Client: The target is the molybdopterin synthase sulfur carrier subunit from Actinomycetes: MTVELRYFAAARAALGRSTETLPVPDGATVRDVVGRLAAATPSAAPVLERCAVLLDGRRAEPSDPVPDGARLDLLPPFAGG

The starting minibinder is: MSNEERQYIRMRKIFDKATEPFGFSDKRKDERFKVLVELAEGPEKMSDAVLERNIKGFVAIAASFQ

Consultant: Every structure and binding outcome here is predicted rather than measured.

Client: The first round is Glu31Phe, in binder helix 2, where the glutamate forms a salt bridge with target Arg58. Would the variant bind less well than the starting design?

Consultant: Yes, it is predicted to bind less well, and its placement is uncertain. Phenylalanine cannot supply the negative charge, which probably explains the loss. The start remains the incumbent.

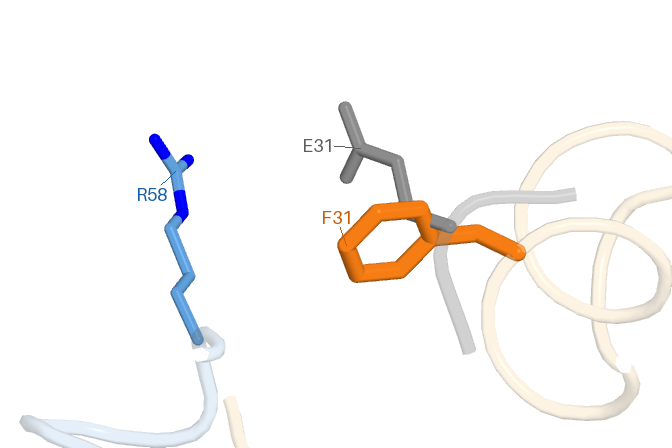
Glu31Phe beside target Arg58, with the old side chain gray, the new one orange and target residues blue. Throughout, dashed lines are the polar contacts of just the one model drawn; some don't hold up in repeat predictions, and the text doesn't count them.

Client: Binder Asn54, in helix 3, rests against target Phe78. Would Asn54Asp be preferred over the incumbent?

Consultant: No, the incumbent is predicted to bind far better. No reliable pose emerges, but a negative charge may be costly to bury beside an aromatic ring.

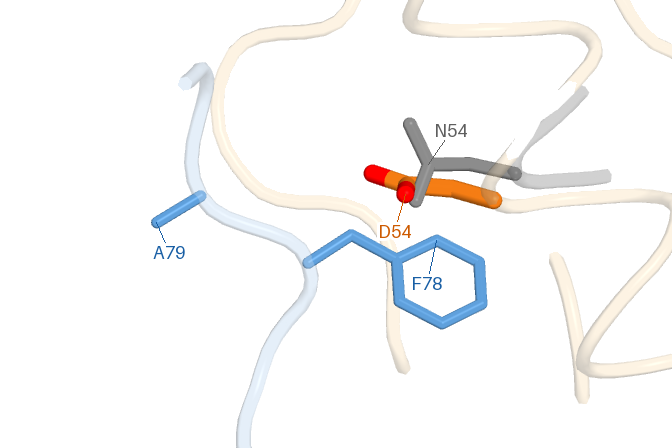
Asn54Asp with target Phe78 and Ala79.

Client: Binder Leu36, in helix 2, also touches target Phe78. Would Leu36Asn make a stronger or weaker candidate?

Consultant: Far weaker, the prediction suggests, with no dependable placement. A small polar amide is probably a poor substitute for leucine's hydrophobic surface.

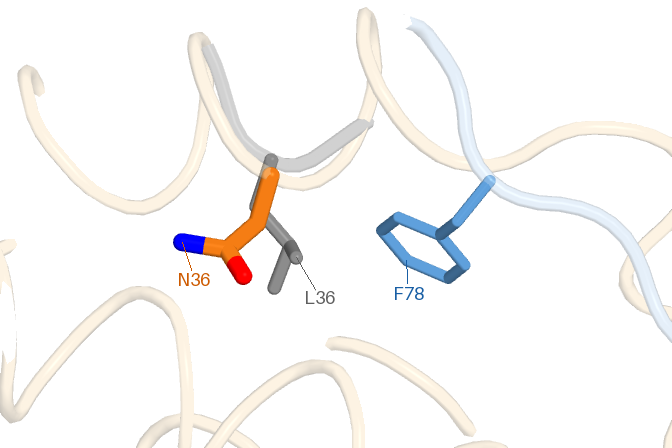
Leu36Asn overlaid on the incumbent's pose, with target Phe78.

Client: True or false: Leu36Gln, at that same contact, would boost affinity.

Consultant: False; predicted affinity drops sharply, and the pose is again unresolved. A longer amide fails too, suggesting that extra reach cannot make up for polarity.

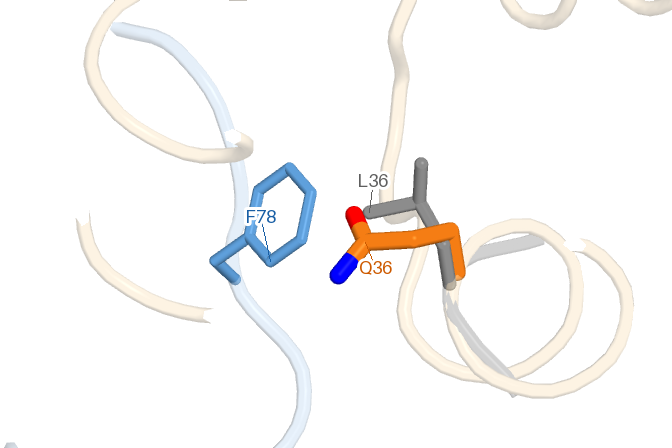
Leu36Gln overlaid on the incumbent's pose, with target Phe78.

Client: Binder Asn3, in helix 1, has no lasting target contact. How does predicted affinity change with Asn3Leu?

Consultant: It holds about steady. Leucine finds no consistent partner either, and the mutation is not kept.

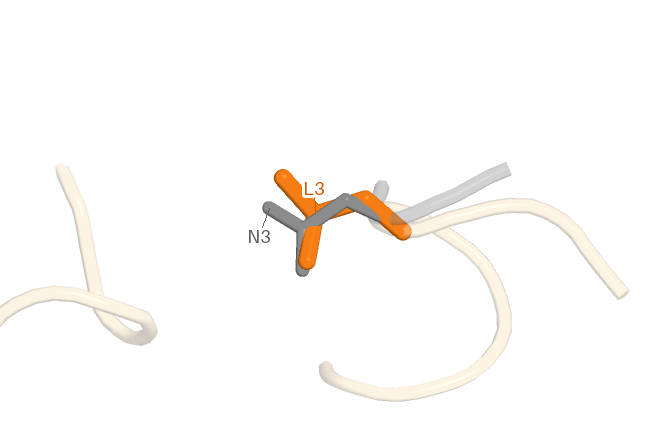
Asn3Leu, with no target residue near enough to draw.

Client: Binder Val35, in helix 2, lies against target Arg59. How does Val35Ile bind compared with the incumbent?

Consultant: More tightly, by prediction, so it becomes the incumbent. Isoleucine meets the same arginine, and its extra carbon may fit better along the nonpolar part of that side chain.

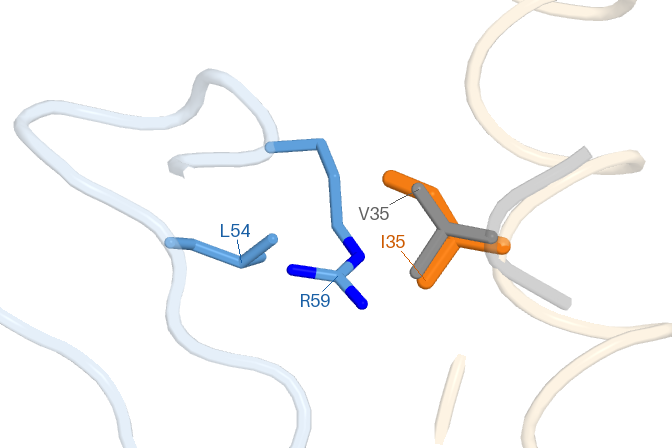
Val35Ile with target Leu54 and Arg59.

Client: Binder Phe65, in helix 3, touches target Leu54, Gly57 and Asp73. Would Phe65Ile bind less well?

Consultant: No, it is expected to bind better, and is carried forward alongside Val35Ile. Isoleucine keeps target Leu54 and Asp73 but leaves Gly57, whose backbone gains a hydrogen bond from binder Arg32. Binder Phe58 and Ile61 lose target Leu75, and binder Ser64 loses its hydrogen bond to target Arg6. The smaller side chain may let the helices settle more comfortably despite those losses.

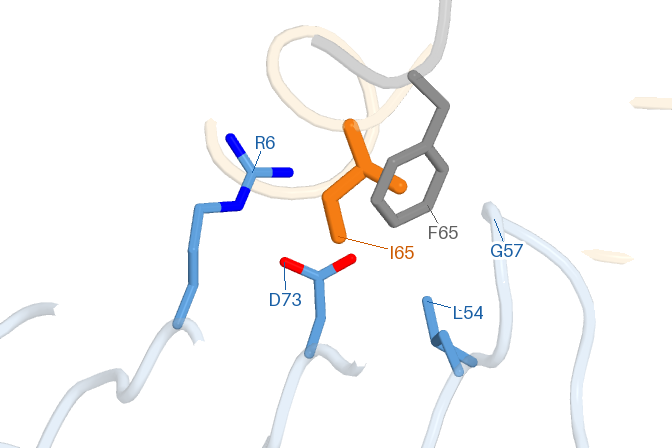
Phe65Ile with target Arg6, Leu54, Gly57 and Asp73.

Client: Would Leu36Phe, changing the leucine against target Phe78, be preferred over this incumbent?

Consultant: No, the predictions strongly favor the incumbent. The new ring still meets target Phe78. Binder Leu39 gains target Ala52, binder Ile61 regains target Leu75, and binder Ile65 trades target Leu54 for Gly57. Given both amides' results, this position seems to need leucine's shape as well as its hydrophobicity.

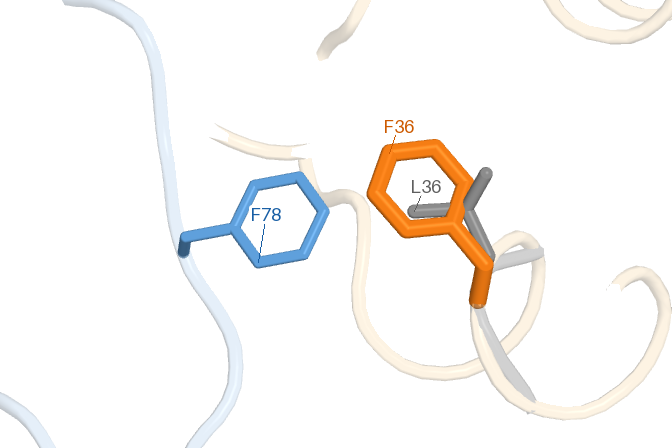
Leu36Phe with target Phe78.

Client: Binder Glu38, in helix 2, forms a salt bridge with target Arg59. Is Glu38Gln a stronger or weaker candidate?

Consultant: Much weaker, as modelled. A hydrogen bond replaces the bridge, and binder Glu31 loses its bridge to target Arg58. Binder Ile61 gains target Leu75, while binder Ile65 shifts from target Leu54 to Gly57. Losing both charge pairs may account for the size of the drop.

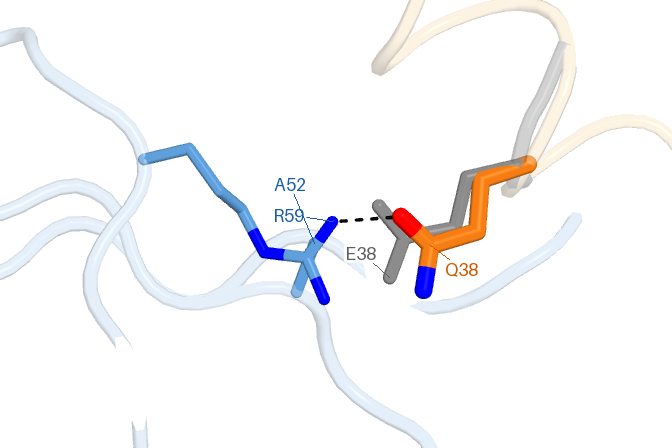
Glu38Gln with target Ala52 and Arg59.

Client: Ala40, in a binder loop, sits against target Phe78. True or false: Ala40Tyr would raise affinity.

Consultant: False; computed affinity falls steeply, with no trustworthy pose. There is probably too little room for a ring.

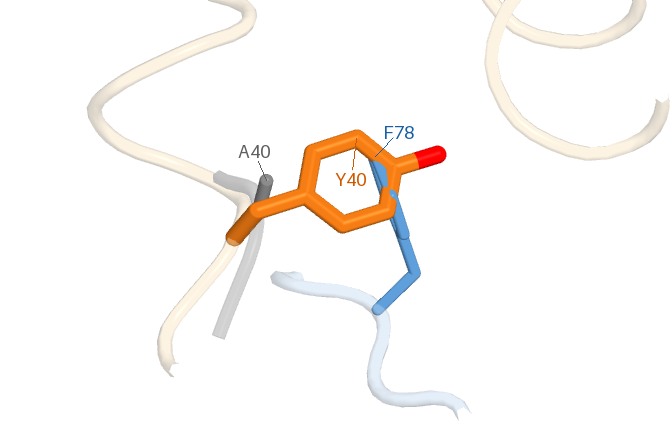
Ala40Tyr overlaid on the incumbent's pose, with target Phe78.

Client: What happens to predicted affinity with Ala40Ile, at the same contact?

Consultant: It falls a long way. Isoleucine touches target Phe78, as binder Phe58 now does, but binder Leu36 and Leu39 stop packing against it. Binder Ile35 loses a contact with target Leu54, and binder Glu41 gains a backbone hydrogen bond to target Gly80. Added bulk seems to disturb how the target's ring is held.

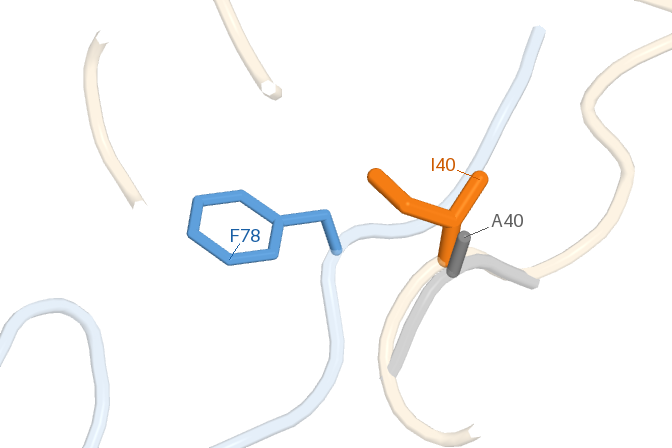
Ala40Ile with target Phe78.

Client: Met46, in the binder's loop, lies along target Phe78, Ala79 and Gly80. How does Met46Tyr compare with the incumbent?

Consultant: It is predicted to bind far more weakly. Tyrosine touches target Ala79, Gly80 and Gly81 and hydrogen bonds to the Gly80 backbone, but gives up Phe78. Binder Leu39 gains target Ala52, while binder Glu31 and Ile35 lose target Arg58 and Leu54, respectively. Reaching along the target's tail apparently cannot repay those losses.

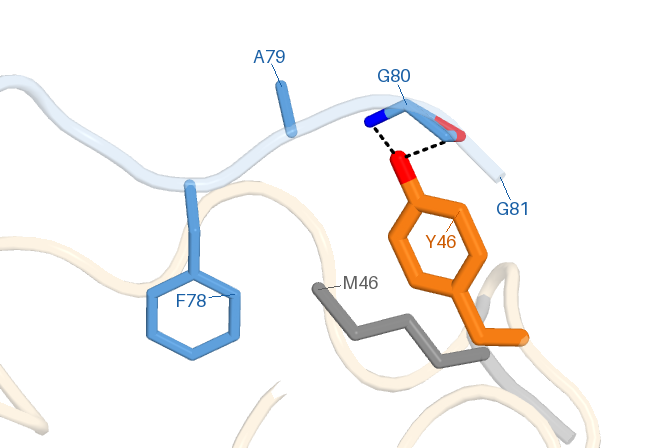
Met46Tyr with target Phe78, Ala79, Gly80 and Gly81.

Client: Binder Leu39, in helix 2, nestles against target Leu75, Pro77 and Phe78, sharing a backbone hydrogen bond with Phe78. Would Leu39Phe bind less well?

Consultant: Yes, far less well in the prediction, and no pose is convincing. The larger ring may crowd this site and strain the backbone pairing.

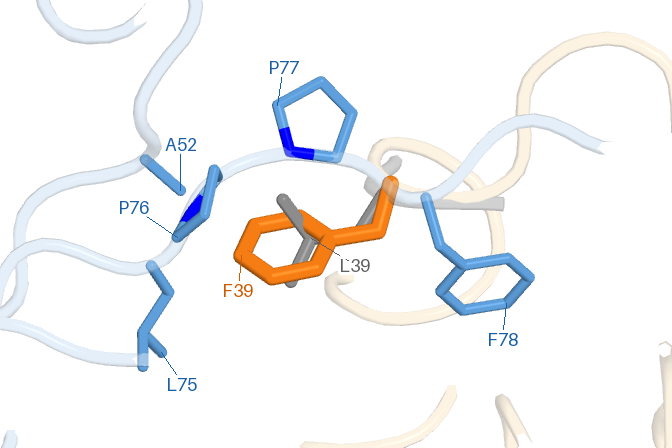
Leu39Phe with target Ala52, Leu75, Pro76, Pro77 and Phe78.

Client: Binder Lys34, in helix 2, has no regular partner on the target. Would Lys34Glu be preferred?

Consultant: No; neither is predicted to bind better, so lysine stays. Glutamate also lacks a partner, and binder Ile35 loses target Leu54 at no apparent cost.

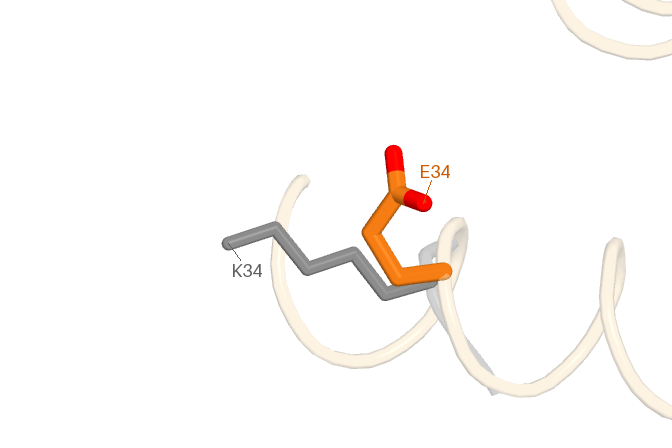
Lys34Glu, with no target residue near enough to draw.

Client: Would Glu38Asp, at the salt bridge to target Arg59, be a stronger or weaker candidate?

Consultant: Weaker, the prediction suggests, although the bridge survives. The contacts alone do not explain this; the shorter side chain may pair with poorer geometry.

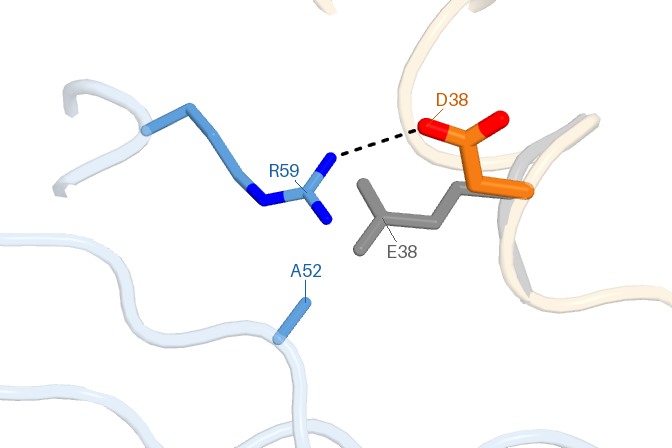
Glu38Asp with target Ala52 and Arg59.

Client: True or false: Glu38Met, replacing that same bridging glutamate, would boost affinity.

Consultant: False; predicted affinity goes down. Methionine trades the bridge for packing against target Ala52 and Arg59. That may partly compensate, since it suffers less than the equally uncharged glutamine.

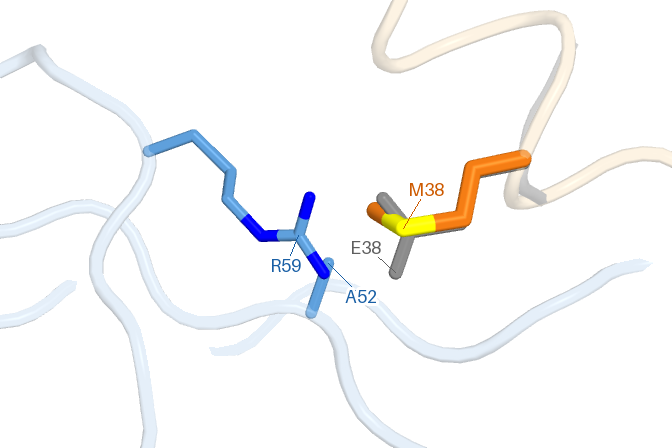
Glu38Met with target Ala52 and Arg59.

Client: Binder Arg32, in helix 2, hydrogen bonds to the backbone of target Gly57. Describe the change in predicted affinity with Arg32Trp.

Consultant: It rises greatly, and the mutation is kept. Tryptophan lies against target Leu54, which binder Ile35 releases. Binder Arg28 takes over the hydrogen bond to target Gly57 and leans on target Arg58, while binder Leu39 gains target Ala52. The likely benefit is covering a hydrophobic residue while keeping that backbone satisfied.

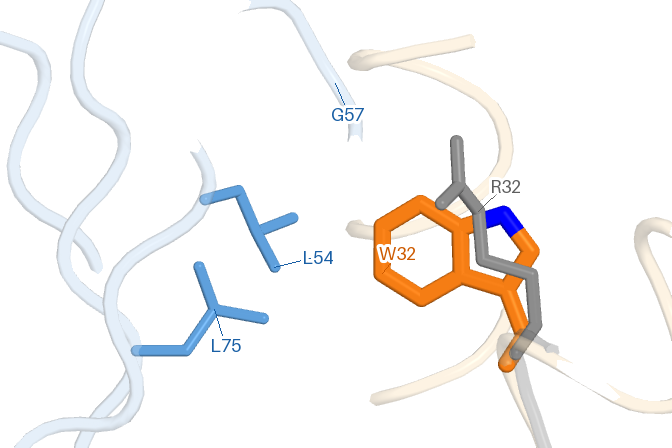
Arg32Trp with target Leu54, Gly57 and Leu75.

Client: Which design is best overall?

Consultant: Arg32Trp+Val35Ile+Phe65Ile is predicted to bind far better than the start, with a confidently modelled interface. Its sequence is: MSNEERQYIRMRKIFDKATEPFGFSDKRKDEWFKILVELAEGPEKMSDAVLERNIKGFVAIAASIQ

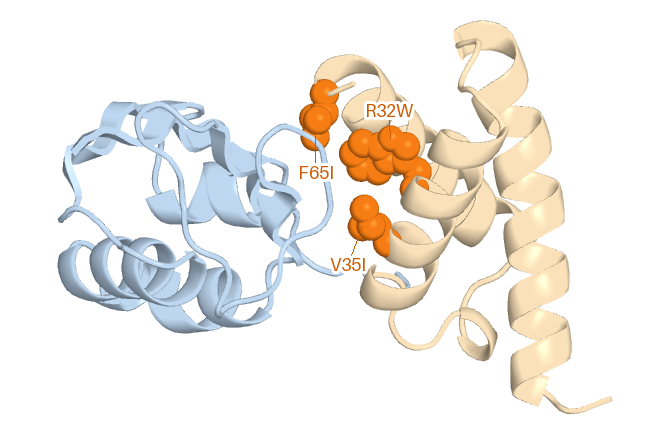
The final complex, with the target pale blue, the binder pale orange and the Arg32Trp+Val35Ile+Phe65Ile side chains as orange spheres.

Client: What does this target want from a binder?

Consultant: The predictions favor a close fit around target Phe78, built from binder Leu36, Leu39, a small Ala40, a flexible Met46 and a neutral Asn54. They also favor hydrophobic binder side chains nearby: Trp32 and Ile65 on target Leu54, and Ile35 along target Arg59.

Binder Glu31 and Glu38 pair with target Arg58 and Arg59, and at position 38 both charge and length seem to matter. Binder Glu41 pairs with target Arg50, though no variant tests it.

The predictions argue against removing the tested glutamates or adding polarity or bulk around target Phe78. The mutations at binder positions 3 and 34, which lack steady contacts, offer no expected gain.